How does a nanobody grip a helical surface that mixes hydrophobic side chains with charged ones? It has to cover leucine, alanine and aromatic rings while leaving the nearby glutamates and lysines either water or a polar partner. That is the problem posed by this site on a putative pterin-4-alpha-carbinolamine dehydratase from Pseudomonadota.

The target sequence is: MIVDGLNIENEIPLWVLEGKTIQREFVFKNFKQAFEFMTLCAGYAEEIDHHPDWSNSWNKVSVSLSTHSAGALTKLDIQLAKAMDAFASQVSPN

The starting nanobody is: QVQLQESGGGLVQPGGSLRLSCAASGFTFSLALMNWVRQAPGEGREWVSSILLITGRTYYADSVKGRFTIARDNVKNTLYLLMDSLKSDDTAVYYCARFYSRNLLEEDDFVSWGQGTQVTVSS

Structure prediction before any mutation:
Amino acid sequence: MIVDGLNIENEIPLWVLEGKTIQREFVFKNFKQAFEFMTLCAGYAEEIDHHPDWSNSWNKVSVSLSTHSAGALTKLDIQLAKAMDAFASQVSPN
Amino acid sequence: QVQLQESGGGLVQPGGSLRLSCAASGFTFSLALMNWVRQAPGEGREWVSSILLITGRTYYADSVKGRFTIARDNVKNTLYLLMDSLKSDDTAVYYCARFYSRNLLEEDDFVSWGQGTQVTVSS
């Protein structure tokens, strides 16, 4: 699927497309890492003025992204998803 | 608008020390992931060190562990790299980067870079 010139399968292969949303669950070692992840995501989400629909339970963060004002996925959803993947990788060292 | 400006580079003898600074503006510094990344002539980028500013958790490449220290001043929005016991193969341009991840296969729009500061360790 191409969204604003971006191929979802290539850009964010770990995310699941369901209707007009993309979703991913992140699992960390502990709550501290989950919170560090959410803090990084919050900083970037504020910068691009695009925010996730998400929840946290202990070491898990469940994320759903969509662009409600467009009624569809946009490049902002893809950009935020890519940043979240990178932040999760940084926070969860081997 | 994100701005990152490195300073403090220079020429130093092997075994010497330098402190690099990166002045940051245009974002909430205390919530960021900040990095030092270096590039020697004719080489690719090499990640050096990271700090998660919300918790202060630090990371170091094996090549610099025990010699380099990443630090910050949240009041001045400034990132530091204290380099001790410098070797000739530490010679490089050092970049301050926000949201850099060493697992990136290509540069992404969310990564911000400074202009770099040259460190030269004379042999």

All structures and outcomes here are computed predictions, and none is a laboratory measurement. Residues are numbered sequentially along each chain, not by an antibody scheme. Each step makes one substitution in the parent sequence, the best nanobody so far, and only improvements are carried forward.

What does I54S do in CDR2?

It is predicted to be tolerated, and the parent sequence stays as it is. Ile54 rests against target Thr39, which the smaller serine only grazes, and binder Thr55 loses its packing against target Lys32. These contacts appear dispensable here.

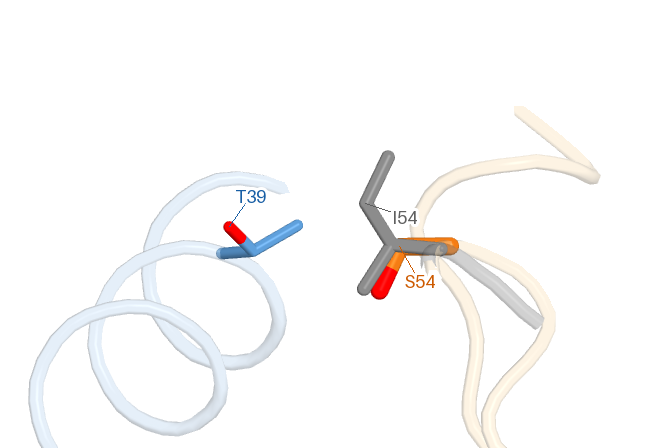
I54S beside target Thr39, with the old side chain in gray, the new one in orange and the target in blue. Only one of the repeated predictions is pictured each time, with dashes for its possible hydrogen bonds; the text follows the consensus of the predictions, so the two can differ.

How does S101K fare in CDR3?

The variant is predicted to bind worse. Ser101 lightly brushes target Ala86, Ser89 and Gln90, and with lysine the nanobody cannot be placed reliably. A long, charged side chain may be hard to accommodate against this uncharged stretch of helix.

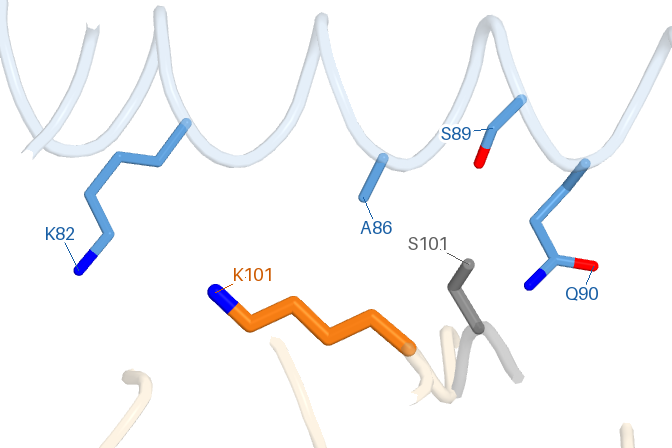
S101K with target Lys82, Ala86, Ser89 and Gln90.

What happens with L52R in CDR2?

This is a far poorer predicted binder. Leu52 lies against target Glu36 and Leu40. Arginine could in principle pair with the glutamate, but no dependable binding arrangement emerges, suggesting that the position needs compact, nonpolar packing.

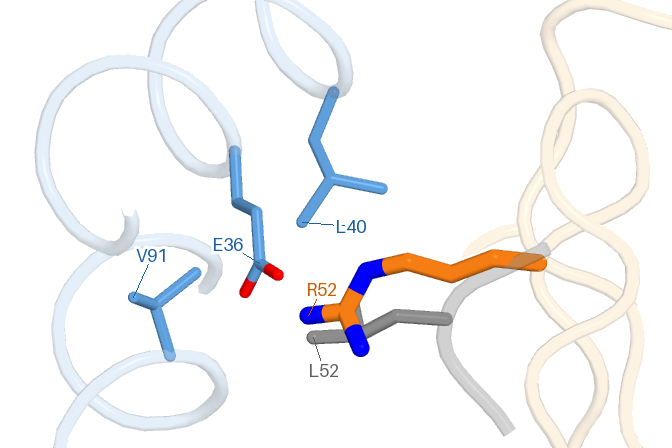
L52R with target Glu36, Leu40 and Val91.

What comes of removing a CDR3 charge with D108I?

The substitution is predicted to be severely damaging. Asp108 forms a salt bridge with target Lys82, which isoleucine cannot replace, and the modelled complex becomes uncertain. Leaving the lysine without its partner is a likely cost.

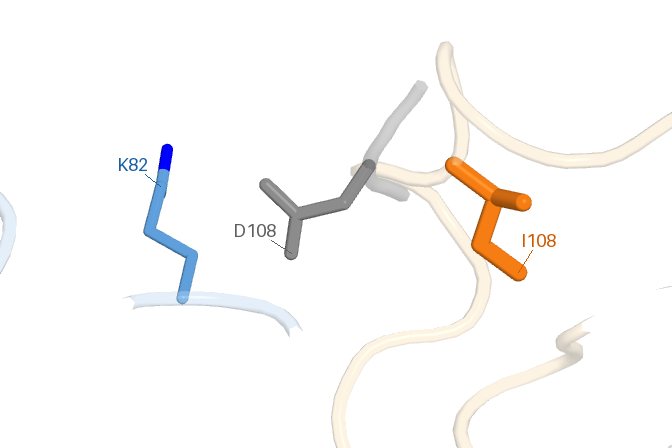
D108I beside target Lys82.

How does CDR1 respond to A32Q?

The nanobody is expected to be a much weaker binder. Ala32 only just reaches target Leu40, and the glutamine variant has no clear placement. There may be too little room for a longer, polar side chain beside that leucine.

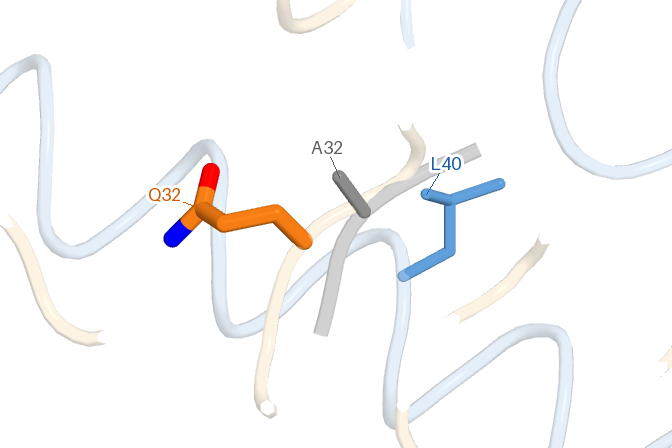
A32Q beside target Leu40.

What if F99D exchanges a CDR3 ring for an acid?

The variant is predicted to bind far worse. Phe99 nestles against target Tyr44 and Phe87, whereas aspartate yields no trustworthy complex. A carboxylate is costly to strip of water and is probably a poor match for this aromatic patch.

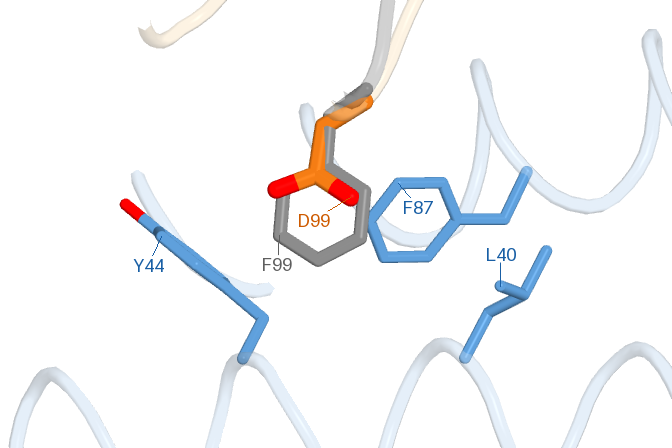
F99D laid onto the parent's pose, with target Leu40, Tyr44 and Phe87.

What is the effect of R57Q in CDR2?

It is predicted to be highly damaging. Arg57 makes a salt bridge to target Glu36 and a hydrogen bond to the backbone of target Val91. With glutamine the binding geometry is unresolved, plausibly because it lacks both the charge and the reach of arginine.

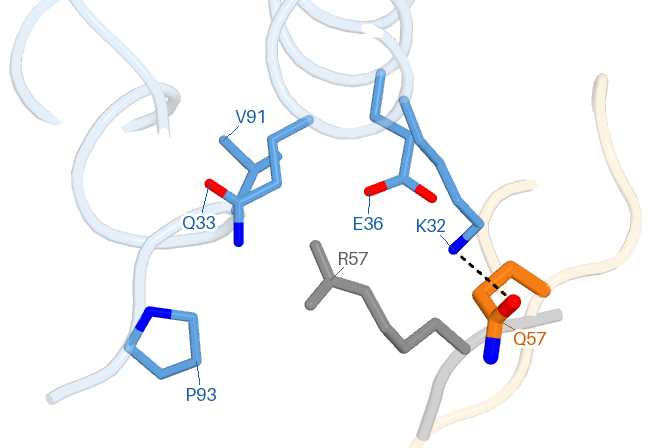
R57Q with target Lys32, Gln33, Glu36, Val91 and Pro93.

Where does N103F in CDR3 lead?

It gives a better predicted binder and enters the parent sequence. Asn103 hydrogen-bonds to target Ser89, while phenylalanine spreads across target Ala86, Ser89 and Gln90. Binder Phe99 also gains packing against target Gly43. Covering the helix with a ring may be worth more than a hydrogen bond that water can also supply.

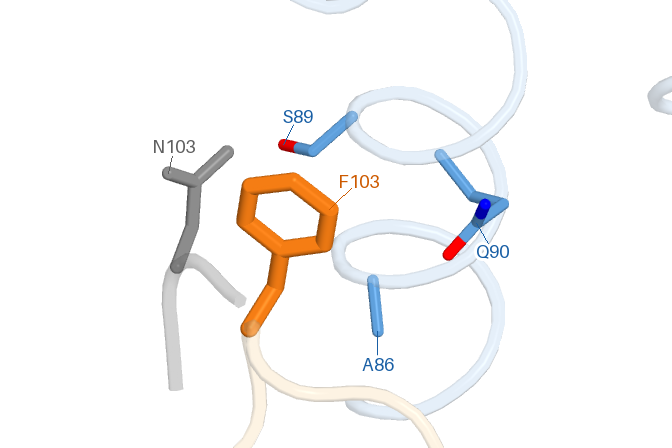
N103F with target Ala86, Ser89 and Gln90.

With Phe103 in place, what does S101V do?

This variant is predicted to bind much worse and is set aside. Ser101 skims target Ala86 and Gln90, and valine leaves the nanobody's position in doubt. Those light contacts do not explain so large a penalty.

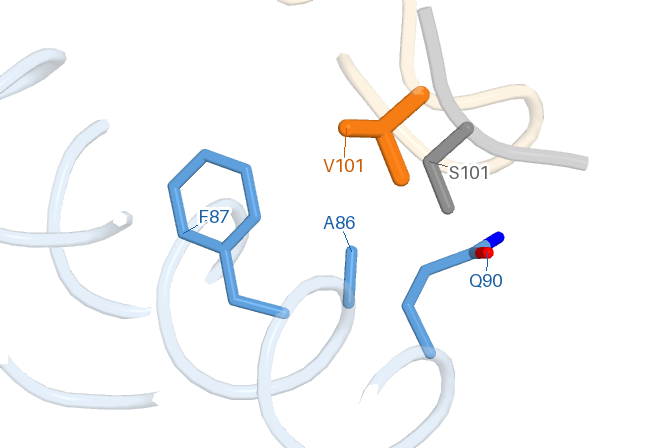
S101V with target Ala86, Phe87 and Gln90.

What follows when L52I swaps leucine for its isomer?

The nanobody is expected to be a much stronger binder, and the parent sequence now carries N103F+L52I. Leu52 was by this step packing only against target Leu40, whereas isoleucine meets Glu36 as well. In CDR1, Leu31 gains packing on target Gly43 and Leu33 on target Leu40. Branching closer to the backbone may help both loops settle while keeping the position nonpolar.

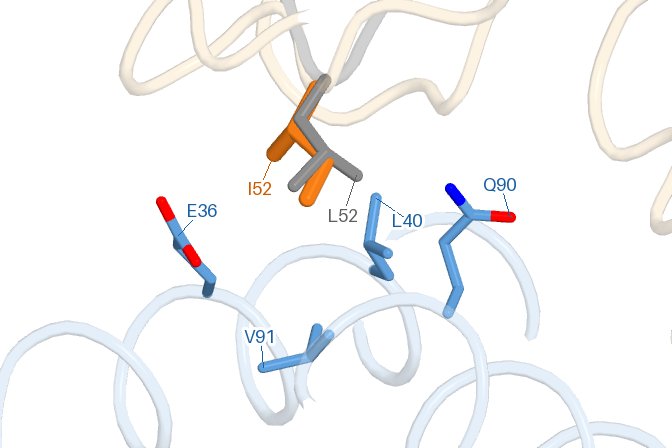
L52I with target Glu36, Leu40, Gln90 and Val91.

How does the design take L33V in CDR1?

It becomes a far poorer predicted binder. Leu33 spans target Leu40, Phe87 and Gln90, but valine reaches only Leu40. The nanobody shifts, separating its Leu31 from target Thr39 and its Ile52 from target Leu40, and breaking the hydrogen bond from its Tyr59 to the backbone of target Gln90. Leucine's extra length seems to hold the loops in register.

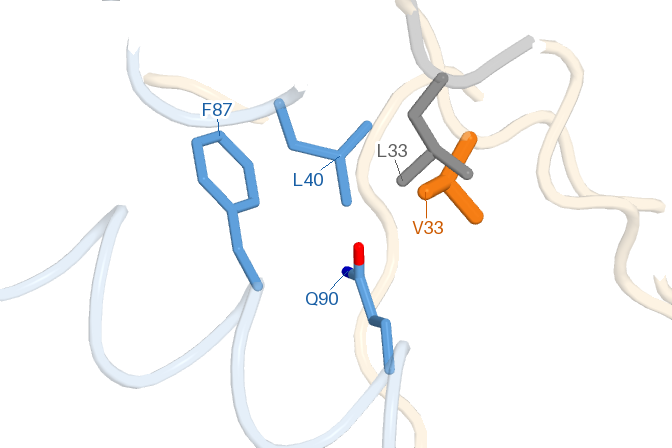
L33V with target Leu40, Phe87 and Gln90.

What about an amide in CDR2, through I52N?

The variant is predicted to bind far worse. Asparagine still touches target Leu40 and trades packing on Glu36 for a hydrogen bond, but the nanobody moves. Its Asn35 gains a hydrogen bond to target Gln90, and its Ile54 meets Leu40. Against that, binder Thr55 loses its packing on target Lys32 and its hydrogen bond to Glu36, binder Leu31 leaves target Thr39, and binder Arg57 approaches the like charge of Lys32. The new polar contacts apparently cannot repay the disruption.

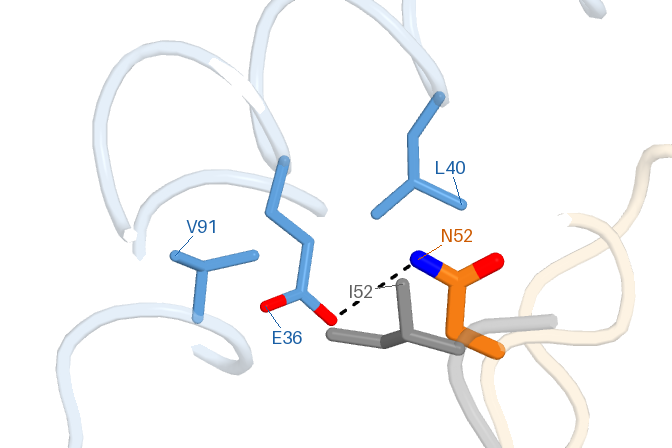
I52N with target Glu36, Leu40 and Val91.

What does trimming a CDR2 ring with Y59A do?

It is predicted to be tolerated and is not carried forward. Tyr59 leans on target Gln90 and hydrogen-bonds to its backbone, while alanine makes no lasting contact. Binder Leu33, Ile52 and Phe99 lose packing on target Phe87, Leu40 and Gly43, respectively. Gains may offset this: Ile52 meets target Val91, binder Phe110 meets target Ala83, and binder Asp108 recovers its salt bridge with target Lys82.

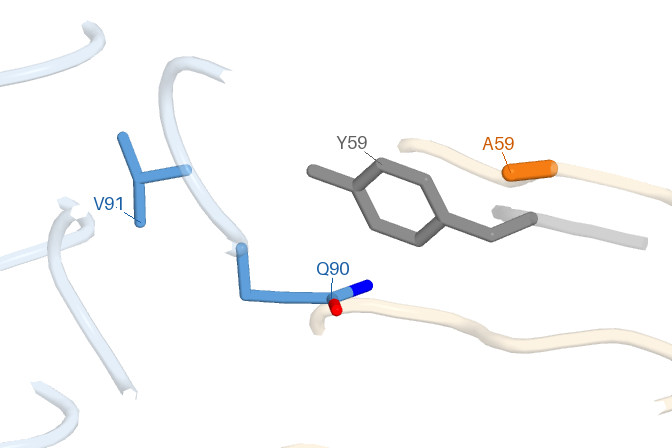
Y59A with target Gln90 and Val91.

How does D109E in CDR3 compare?

It is predicted to bind about as well, so Asp109 stays. The aspartate has no persistent target contact, and glutamate merely brushes target Gln79. Keeping the charge at a peripheral position probably changes little.

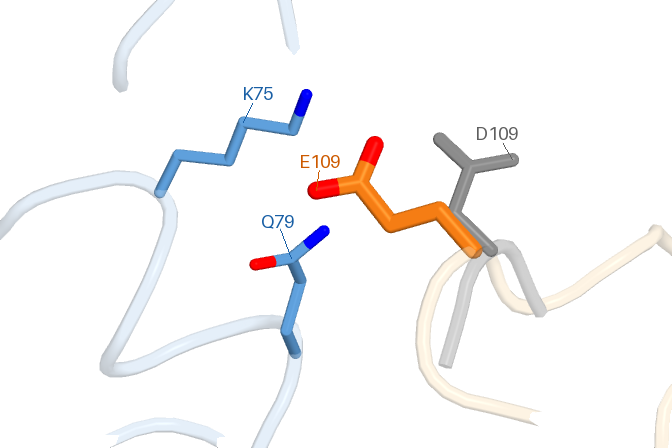
D109E with target Lys75 and Gln79.

What results from S50L in CDR2?

A much weaker binder is expected. Ser50 sits just within reach of target Gln90, and the leucine variant finds no convincing fit. The added bulk may crowd the interface or the neighboring loops.

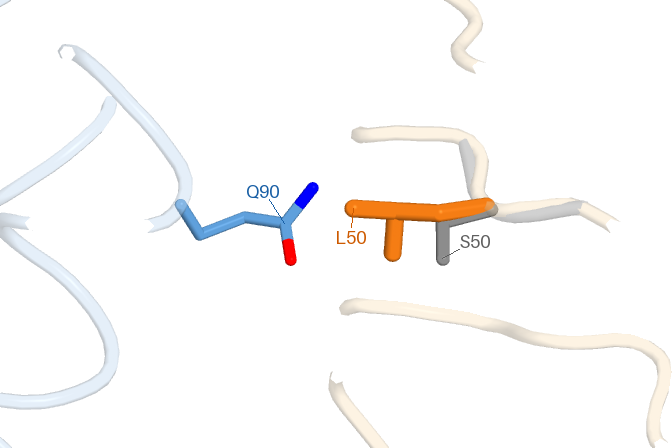
S50L laid onto the parent's pose, with target Gln90.

How does S101R play out in CDR3?

It is predicted to be damaging. Ser101 grazes target Ala86, while arginine finds no steady partner. The nanobody shifts, pulling its Leu33 off target Leu40 and Phe87, and its Ile52 off Leu40. As with lysine, a long, positive side chain seems ill suited here.

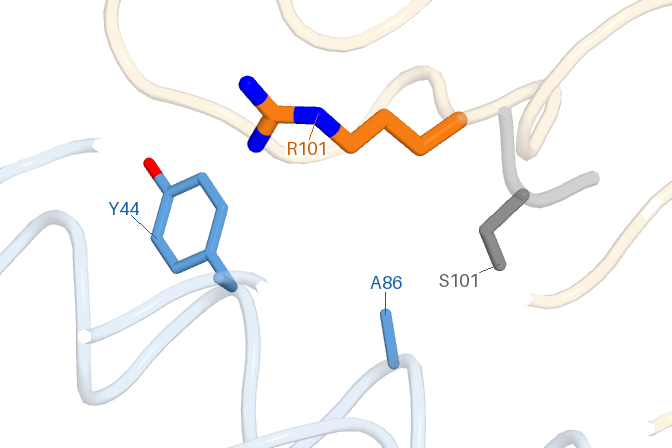
S101R with target Tyr44 and Ala86.

What does S101V do in the N103F+L52I parent sequence?

Here it is predicted to be advantageous, and it is kept. Where serine only skims target Ala86, valine packs against Ala86 and Gln90. Binder Phe110 gains packing on target Ala83, Ala86 and Phe87, although binder Leu33, Ile52 and Phe103 lose theirs on Phe87, Leu40 and Ala86, respectively. Only L52I separates this variant from the earlier S101V one, so valine's benefit appears to depend on how Ile52 seats the nanobody.

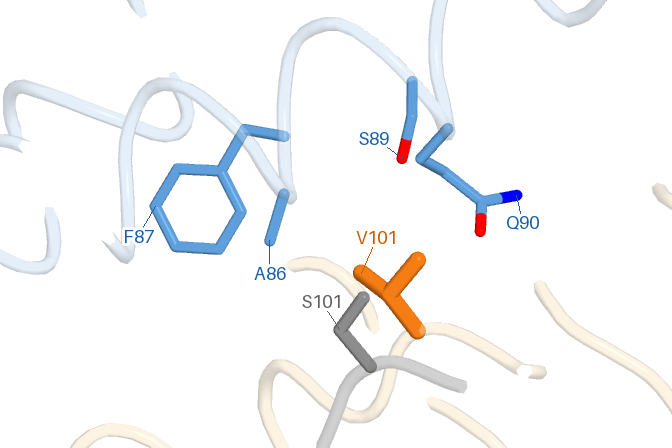
S101V with target Ala86, Phe87, Ser89 and Gln90.

What does L31N bring to CDR1?

Predicted binding is about the same, and the parent sequence is unchanged. Leu31 lies against target Thr39 and Gly43, while asparagine keeps only Thr39. The glycine contact seems to contribute little.

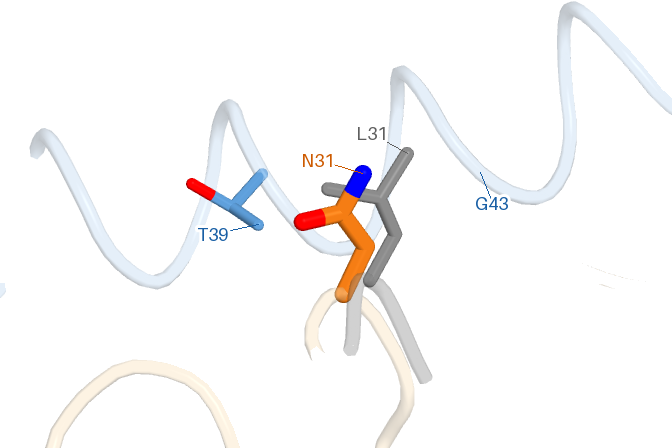
L31N with target Thr39 and Gly43.

The best design overall carries L52I+S101V+N103F and is predicted to bind far better than the start, with a confidently modelled interface.

Its sequence is: QVQLQESGGGLVQPGGSLRLSCAASGFTFSLALMNWVRQAPGEGREWVSSIILITGRTYYADSVKGRFTIARDNVKNTLYLLMDSLKSDDTAVYYCARFYVRFLLEEDDFVSWGQGTQVTVSS

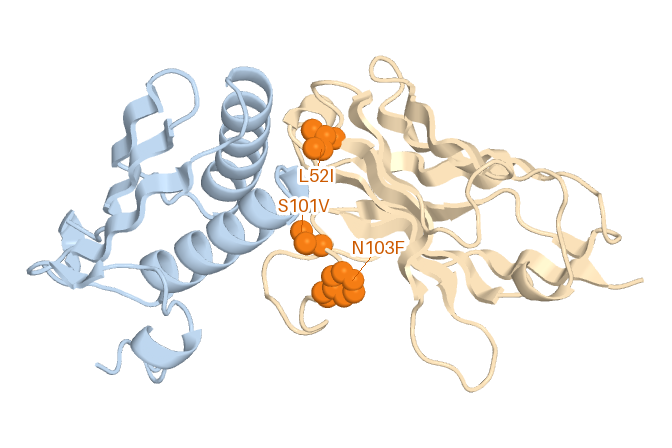
The final complex, with the target in pale blue, the nanobody in pale orange and the side chains of L52I+S101V+N103F as orange spheres.

What does this target want from a binder?

The predictions favor a nonpolar center flanked by matched charges. Binder Leu33 covers target Leu40 and Gln90, while the rings of Phe99 and Phe110 meet target Tyr44 and Phe87. Binder Arg57 pairs with target Glu36, Asp108 with target Lys82, and Arg98 with target Glu47, though no step tests Arg98 or Phe110.

On the nanobody, they favor isoleucine at 52 and, only alongside it, valine at 101. Phenylalanine is preferred to asparagine at 103, although it is not among the final interface's steady contacts. Positions 31, 54, 59 and 109 accept the substitutions tried. The changes to avoid are added bulk at 32 or 50, a shorter side chain at 33, polar or charged residues at 52, long positive ones at 101, an acid in place of the ring at 99, and loss of the charge at 57 or 108.